# Antibody substitutions against a DUF6457 domain-containing protein

The target was a DUF6457 domain-containing protein from Actinomycetes.

Target sequence: MTVLDDWVTAACAELGLDPGQVPVPAVLDLARDVAHQVLRPGAPVTAYLLGLAVGRGADPAATAARLSELAGTWPVELGGDPHPRSDPDGPVRD

Starting antibody Fv, numbered sequentially along each chain: VH: QVQLVQSGAEVKKPGASVKVSCKAFGYTFTSPTMHWVRQAPGQGLEWVGWINLTYGWTRYAQKFQGRVTMTRDTSISTAYMELSRLRSDDTAVYYCARGHEYHWRVFGSWGQGTMVTVSS VL: DIQMTQSPSSVSASVGDRVTIACQASQYIYNDLNWYQQRPGKAPQLLIYKASTLQSGVPSRFSGSGSGTDFTLTINSLQPEDFATYYCQQFDKPPFTFGGGTKLEIK

Predicted complex (target, then binder):
């Protein structure tokens, strides 16, 4: 919570970005959805893709919602990890 | 506001198939996922499945697996649900419902319903 | 499949009353719960999603609470248009099952 906020603030300062415009909860929700529905390494890659789209002018909330929907409707036969076991911390979602 | 308009009522005999359509009109920034839900007379609601309208990917409730097929025609903004080998307990109103703009698993907009009656 | 149990199955109330409807999931569903209203002869309409968030255009007399397995819809100061059937629905995992419904009738 506070450690993550401090890190985001510092990283934004390094990059010349406004930390007030970073949708941290939405990014974390998307990462969790991809990790559970597709495969765990996809989570950080998808977060980066969100950043690229937003950098081109896409709306952050709408884009995150579409990526979460893509992950959630992903066909079982296309699933990435053969053993997509959930994290031992079962109730990790919000 | 998206509006969903469904095809008209159908009367079918046991063993036949029915195909219900659901056409989207109006304001269009909604989830690409269409859900189908049915309601037998005097009964509650039952989820049948979803189709991702962009990619055509589907998921069906197990009780309908093998009897239901969901398709779409994106050129006319229309989703379809076909139920085969009909029996009397398939008599119900069938609804399409579109996912909420930010939460695709939340049914934000509903069609008016299509009554399907299965009788001898 | 996740079973959703609604209670009561029906309730009689007067305009101005406060009504509470309960919904229980057979397993932990976080806050992945929606509430729908269905007036006679009409399609269901979304009232509340993610347990407690009011859908746009829904009057503030409706509220939702709960998490995990136990959820509540509360209607304060009933209005004539609130006499309908109410359904909860889980969306944690398919099949996205509904409660049996609660019919709210005028006394």
């Amino acid at each position: 919570m506070t450690v993550l906020d401090d890190w985001v603030t510092a990283a934004c300062a390094e990059l010349g970005l406004d930390p007030g415009q970073v949708p941290v909860p939405a990014v974390l929700d998307l990462a969790r959805d991809v990790a559970h529905q597709v495969l765990r390494p996809g989570a950080p890659v998808t977060a980066y893709l969100l950043g690229l789209a937003v950098g081109r002018g896409a709306d952050p909330a709408a884009t995150a919602a579409r990526l979460s929907e893509l992950a959630g409707t992903w066909p079982v036969e296309l699933g990435g990890d053969p053993h997509p076991r959930s994290d031992p911390d079962g109730p990790v979602r919000d | 506001q998206v509006q969903l308009v469904q095809s008209g009522a159908e009367v079918k005999k046991p063993g036949a198939s029915v195909k219900v359509s659901c056409k989207a009109f109006g304001y269009t920034f909604t989830s690409p996922t269409m859900h189908w839900v049915r309601q037998a007379p005097g009964q509650g609601l039952e989820w049948v499945g979803w189709i991702n309208l962009t990619y055509g990917w589907t998921r069906y409730a197990q009780k309908f697996q093998g009897r239901v097929t969901m398709t779409r025609d994106t050129s006319i903004s229309t989703a379809y649900m076909e139920l085969s080998r009909l029996r009397s307990d398939d008599t119900a109103v069938y609804y399409c419902a579109r996912g909420h703009e930010y939460h695709w698993r939340v049914f934000g907009s509903w069609g008016q319903g299509t009554m399907v009656t299965v009788s001898s | 499949d996740i079973q959703m149990t609604q209670s009561p199955s029906s309730v009689s109330a007067s305009v101005g009353d406060r009504v509470t409807i309960a919904c229980q999931a057979s397993q932990y569903i976080y806050n992945d719960l929606n509430w729908y209203q269905q007036r006679p002869g009409k399609a269901p309409q979304l009232l509340i999603y993610k347990a407690s968030t009011l859908q746009s255009g829904v009057p503030s007399r409706f509220s939702g609470s709960g998490s995990g397995t136990d959820f509540t819809l509360t209607i304060n100061s009933l209005q004539p248009e609130d006499f309908a059937t109410y359904y909860c629905q889980q969306f944690d995992k398919p099949p996205f099952t509904f409660g049996g419904g609660t019919k709210l009738e005028i006394k």

All structures and binding effects here were computed rather than measured.

## Step 1: Heavy-chain W57M and R105F, light-chain Y28K

Heavy-chain Trp57 lay against target Leu70, Thr73, Trp74 and Pro75; the other two residues had no stable partners. Predicted affinity fell sharply, so the start remained the working design. The variant could not be placed reliably. Losing the broad tryptophan ring was a plausible cause, though it was not tested alone.

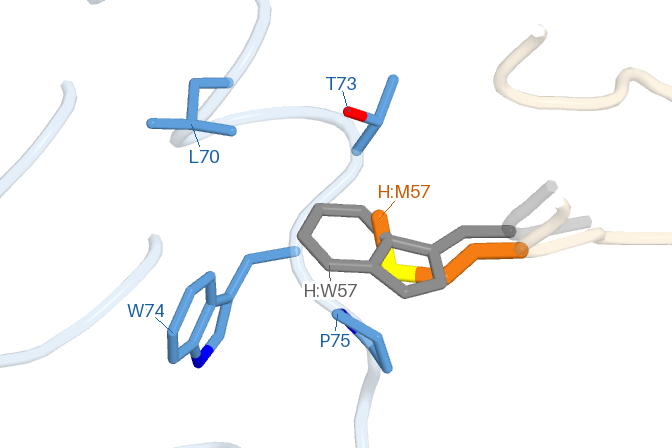
Heavy-chain W57M overlaid on the earlier pose, with the old side chain gray, the new one orange, and target Leu70, Thr73, Trp74 and Pro75 blue. Each close-up shows one of several predicted models, with close polar atoms joined by dashes; the discussion ignores those that don't recur across predictions.

## Step 2: Heavy-chain E101P, light-chain Y30E

Heavy-chain Glu101 hydrogen-bonded through its backbone to target Arg66, while light-chain Tyr30 grazed target Gly90. The pair was predicted to improve binding and was carried forward. Proline preserved the backbone bond and the new glutamate found no consistent partner, leaving the gain unexplained by contacts.

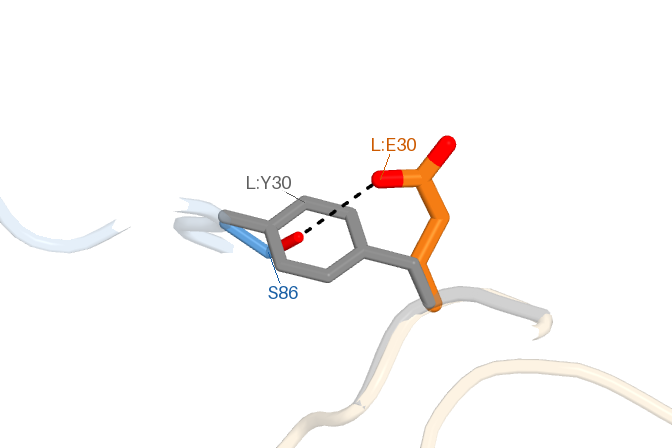
Light-chain Y30E near target Ser86, with the old binder overlaid on the new pose.

## Step 3: Heavy-chain S31R, light-chain Y28H and D32Y

Heavy-chain Ser31 hydrogen-bonded to target Glu69. Light-chain Tyr28 touched target Pro88, and light-chain Asp32 paired with target Arg85. Predicted affinity rose, and all three substitutions entered the working design.

In a shifted pose, the new arginine rested against target Arg66 and formed a salt bridge with Glu69. The histidine lacked a regular partner, the tyrosine engaged target Asp29 and Arg32, and light-chain Asp92 paired with that same Arg32. The new salt bridges may have outweighed the lost one.

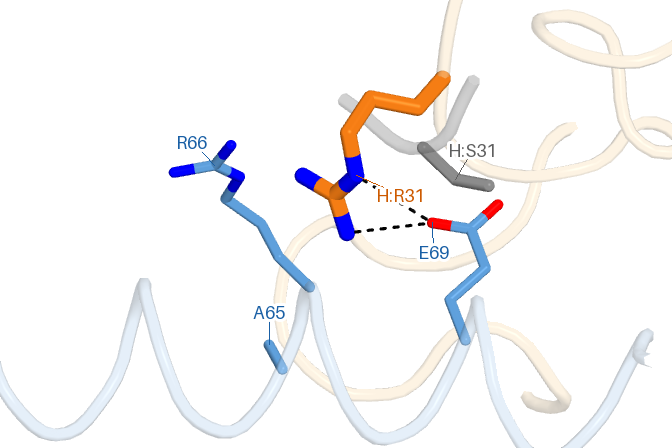
Heavy-chain S31R beside target Ala65, Arg66 and Glu69.

## Step 4: Heavy-chain R31S, light-chain H28Y and K93D

Heavy-chain Arg31 contacted target Arg66 and Glu69; light-chain His28 and Lys93 made no lasting contacts. These substitutions were predicted to impair binding and were dropped. Serine hydrogen-bonded to target Glu69, while both light-chain replacements stayed unengaged. The pose moved, separating light-chain Asp92 from target Arg32, so lost charge pairing probably contributed.

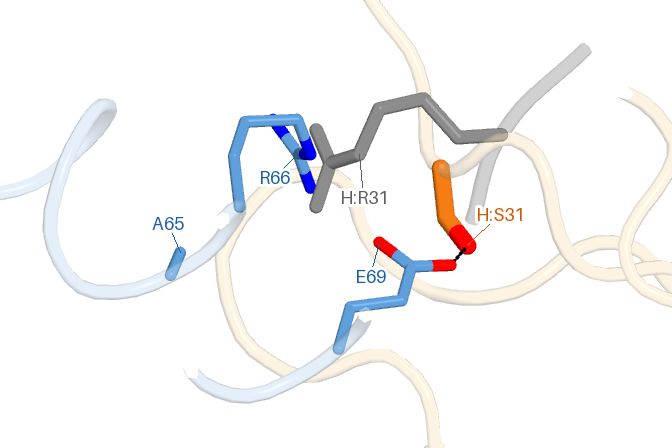
Heavy-chain R31S beside target Ala65, Arg66 and Glu69.

## Step 5: Light-chain H28Y, Y32D and K93D

Of these light-chain residues, only Tyr32 was engaged, hydrogen-bonding to target Asp29 and leaning on target Arg32. Predicted affinity rose, making this the working design.

The pose shifted, with light-chain Asp32 regaining its salt bridge to target Arg85, and light-chain Tyr28 and Asp93 meeting target Ser86 and Pro84. Heavy-chain Trp57 also reached target Leu78. A closer fit to this loop likely helped. H28Y and K93D had appeared in step 4 too, so the outcome evidently depended on what accompanied them.

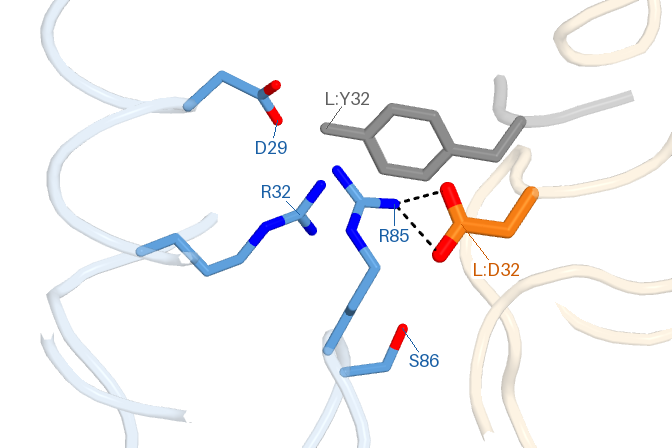
Light-chain Y32D among target Asp29, Arg32, Arg85 and Ser86.

## Step 6: Heavy-chain Y102R, light-chain D32W and F91H

Heavy-chain Tyr102 covered target Ala61, Ala62 and Ala65. Light-chain Asp32 paired with target Arg85, which light-chain Phe91 brushed. Predicted affinity fell, and the working design stood. The new arginine only skimmed the alanines, tryptophan contacted target Asp29 and Arg32 instead, and histidine found no stable partner. Losing both nonpolar cover and a salt bridge could explain the decline.

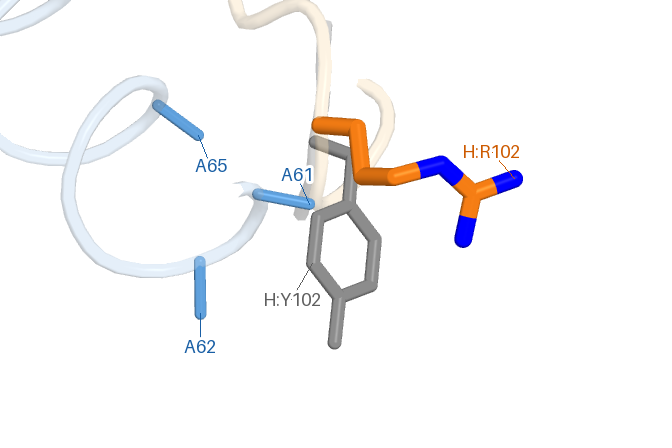
Heavy-chain Y102R facing target Ala61, Ala62 and Ala65.

## Step 7: Heavy-chain T33R and Y102F, light-chain E30Y

Heavy-chain Thr33 held target Glu69 through backbone and side-chain hydrogen bonds, and heavy-chain Tyr102 covered the alanines. Light-chain Glu30 by now formed a salt bridge with target Arg32. The combination was predicted to impair binding severely and was discarded. No dependable pose emerged; crowding by the arginine or loss of the glutamate's charge may have mattered.

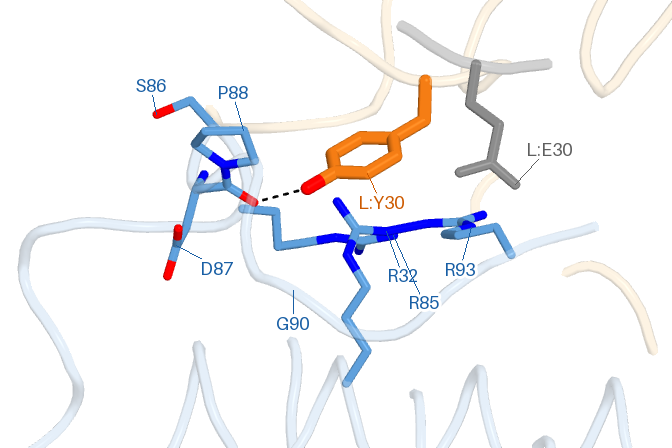
Light-chain E30Y near target Arg32 and the loop around Ser86.

## Step 8: Heavy-chain R31N, Y55L and W57I

Heavy-chain Arg31 paired with target Glu69, while heavy-chain Tyr55 and Trp57 shared the patch around target Leu70. Predicted affinity fell steeply, and nothing was kept. The binding geometry was uncertain, but asparagine cannot form a salt bridge, and branched side chains may replace flat rings poorly.

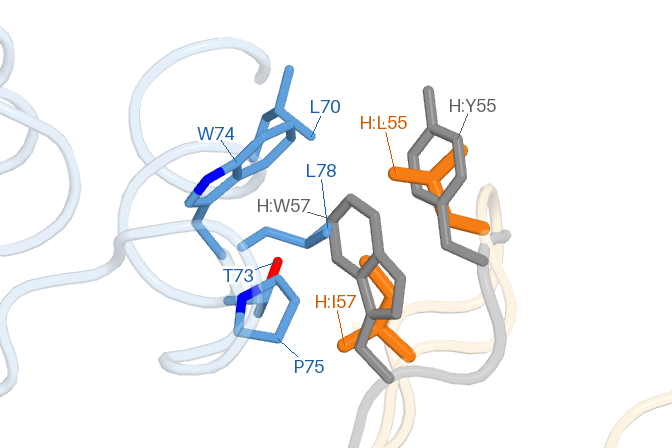
Heavy-chain W57I and Y55L beside target Leu70, Thr73, Trp74, Pro75 and Leu78.

## Step 9: Heavy-chain Y55S, light-chain E30T

Heavy-chain Tyr55 touched target Leu70, and light-chain Glu30 paired with target Arg32. A large fall in predicted affinity ruled this variant out. Without a trustworthy pose the reason remained tentative: two small, neutral residues probably supplied neither the ring's surface nor the acid's attraction.

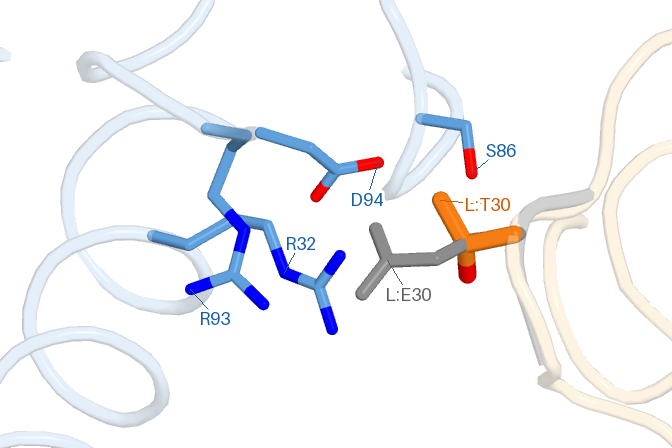
Light-chain E30T overlaid on the earlier pose, near target Arg32, Ser86, Arg93 and Asp94.

## Step 10: Heavy-chain R31G, T33L and N52Q

Heavy-chain Arg31 and Thr33 both held target Glu69, and heavy-chain Asn52 hydrogen-bonded to target Thr73. The set was predicted to impair binding greatly and was rejected. Glycine scarcely reached the glutamate, leucine kept the backbone bond but offered no hydroxyl, and glutamine touched the threonine without bonding. Packing apparently could not replace these polar interactions.

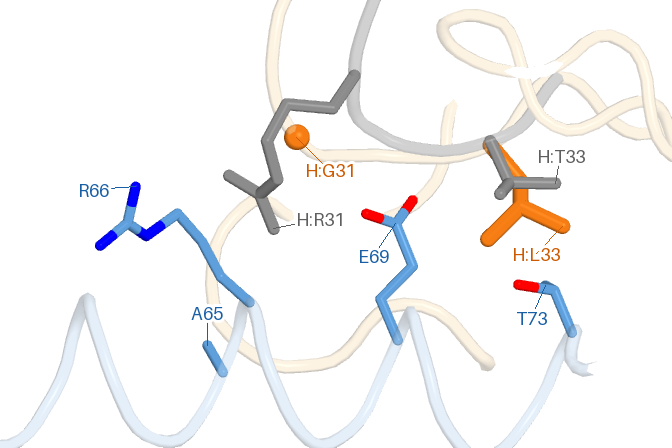
Heavy-chain T33L and R31G alongside target Ala65, Arg66, Glu69 and Thr73.

## Step 11: Heavy-chain T33V and P101Q, light-chain D92S

Heavy-chain Thr33 bonded to target Glu69, heavy-chain Pro101 now grazed target Ala65, and light-chain Asp92 hydrogen-bonded to target Arg85 and Ser86. Predicted affinity fell, leaving the working design unchanged. Glutamine altered the contacts little, but valine lost the side-chain bond and serine let go of the target loop. Either loss could have been responsible.

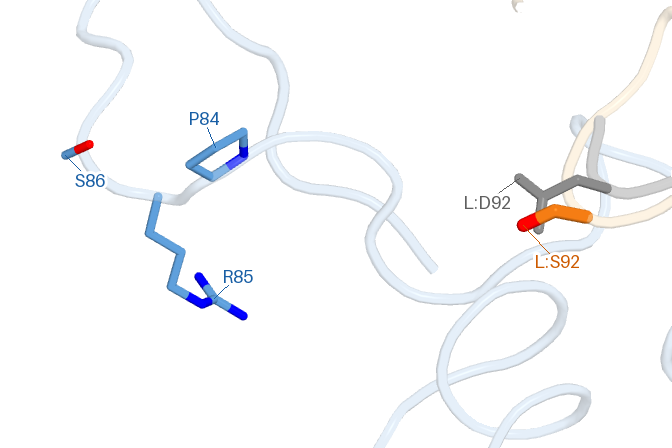
Light-chain D92S next to target Pro84, Arg85 and Ser86.

## Step 12: Heavy-chain R31S and W57F, light-chain E30R

Heavy-chain Arg31 and light-chain Glu30 paired with target Glu69 and Arg32 respectively, while heavy-chain Trp57 spanned the patch from target Leu70 to Leu78. These changes were predicted to impair binding and were set aside. In the shifted pose both salt bridges vanished, phenylalanine missed both leucines, and the new arginine approached target Arg32, probably adding repulsion.

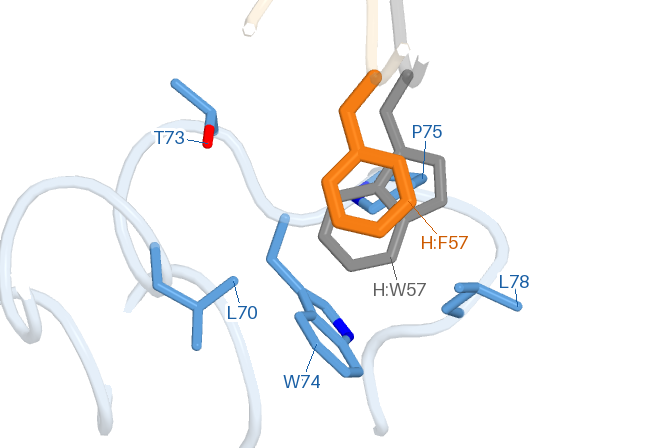
Heavy-chain W57F with target Leu70, Thr73, Trp74, Pro75 and Leu78.

## Step 13: Heavy-chain R105D, light-chain Y28L and D32Q

Heavy-chain Arg105 formed a salt bridge with target Asp33 and lay against target Arg85, the partner of light-chain Asp32. Light-chain Tyr28 touched target Ser86. Predicted affinity fell far below that of the working design, which was retained. The variant's placement was unreliable, but reversing one charge and removing another plausibly disrupted this network.

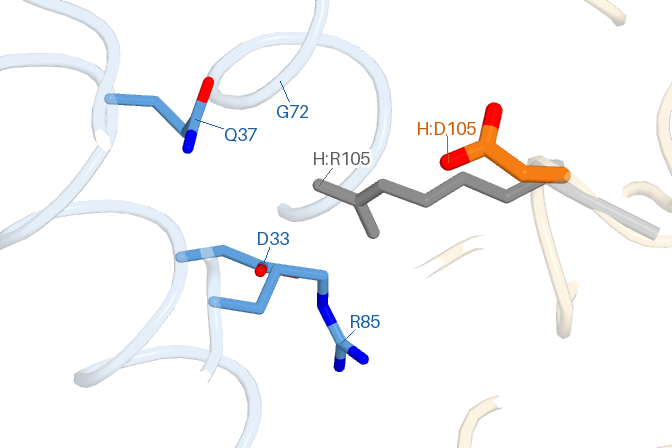
Heavy-chain R105D overlaid on the earlier pose, with target Asp33, Gln37, Gly72 and Arg85.

## Step 14: Light-chain E30W, F91H and D93G

Light-chain Glu30 paired with target Arg32, while light-chain Phe91 brushed target Arg85 and light-chain Asp93 rested on target Pro84. The trio was predicted to impair binding strongly and was not adopted. Tryptophan and histidine made only glancing contacts, and glycine disengaged. Light-chain Lys50 now sat near target Arg32, suggesting that removing the acids left positive charges unbalanced.

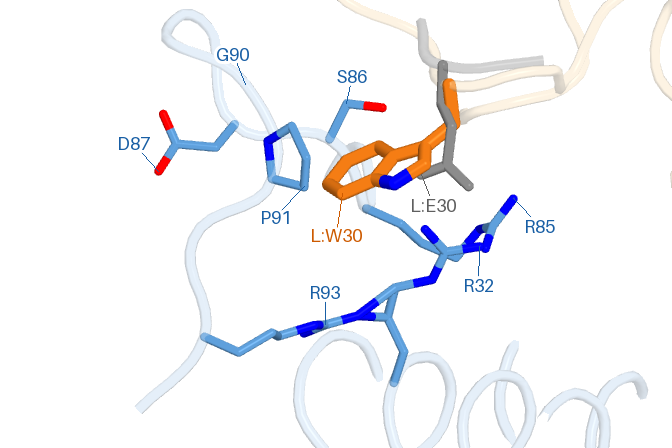
Light-chain E30W near target Arg32, Arg85, Ser86 and Pro91.

## Step 15: Heavy-chain W57F, light-chain D92E

Heavy-chain Trp57 covered the patch around target Trp74, and light-chain Asp92 bonded backbone to backbone with target Arg85. Predicted affinity fell, so neither conservative substitution stayed. Phenylalanine lost target Leu70 and Thr73; glutamate still hydrogen-bonded to the loop but lacked the backbone pairing. Size seemed to matter at one or both positions.

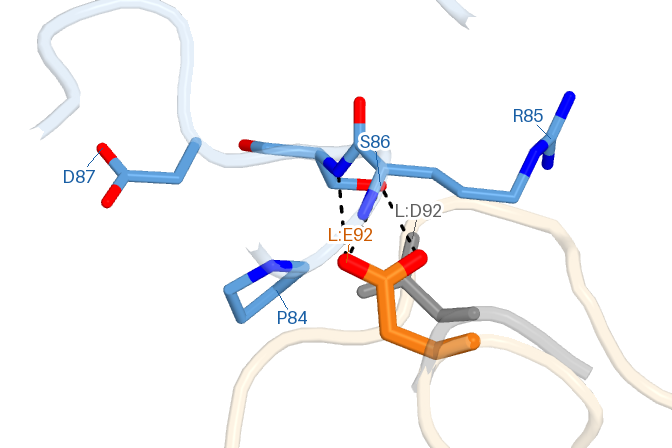
Light-chain D92E beside target Pro84, Arg85, Ser86 and Asp87.

## Step 16: Heavy-chain R31E and N52I

Heavy-chain Arg31 paired with target Glu69, and heavy-chain Asn52 hydrogen-bonded to target Thr73. Predicted affinity fell sharply, and both substitutions were dropped. The new glutamate paired with target Arg66 instead, while isoleucine touched the threonine without bonding. The alternative salt bridge apparently did not make up for those losses.

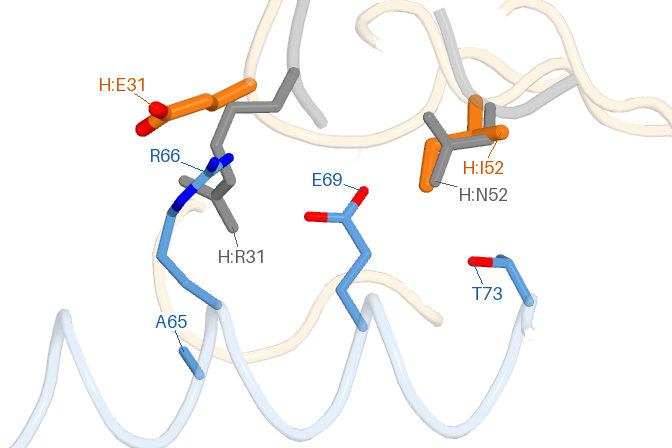
Heavy-chain R31E and N52I with target Ala65, Arg66, Glu69 and Thr73.

## What the predictions favored

The step 5 design ranked best, with predicted affinity far above the start. It carried heavy-chain S31R and E101P and light-chain Y30E and K93D.

Final sequence: VH: QVQLVQSGAEVKKPGASVKVSCKAFGYTFTRPTMHWVRQAPGQGLEWVGWINLTYGWTRYAQKFQGRVTMTRDTSISTAYMELSRLRSDDTAVYYCARGHPYHWRVFGSWGQGTMVTVSS VL: DIQMTQSPSSVSASVGDRVTIACQASQYIENDLNWYQQRPGKAPQLLIYKASTLQSGVPSRFSGSGSGTDFTLTINSLQPEDFATYYCQQFDDPPFTFGGGTKLEIK

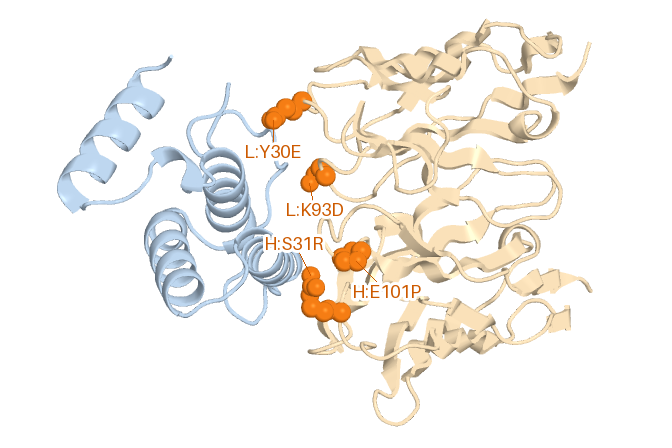
The final complex, with the target pale blue, the binder pale orange and side chains differing from the start as orange spheres.

Because substitutions always came in groups, individual preferences remained inferences. On the heavy chain, the predictions favored positive Arg31 and hydroxyl-bearing Thr33 facing target Glu69, with short, polar Asn52 facing target Thr73. Heavy-chain aromatics Trp50, Tyr55, Trp57, Tyr102 and Trp104 covered the surrounding helix and adjoining loop, while heavy-chain Arg105 complemented target Asp33.

On the light chain, they favored acids: Glu30 for target Arg32, Asp32 for target Arg85, and compact Asp92 and Asp93, alongside Tyr28, for the target loop from Pro84 to Ser86. The changes to avoid, by these predictions, were shrinking the heavy-chain rings, replacing hydrogen-bonding side chains with nonpolar ones, and removing or reversing the paired charges.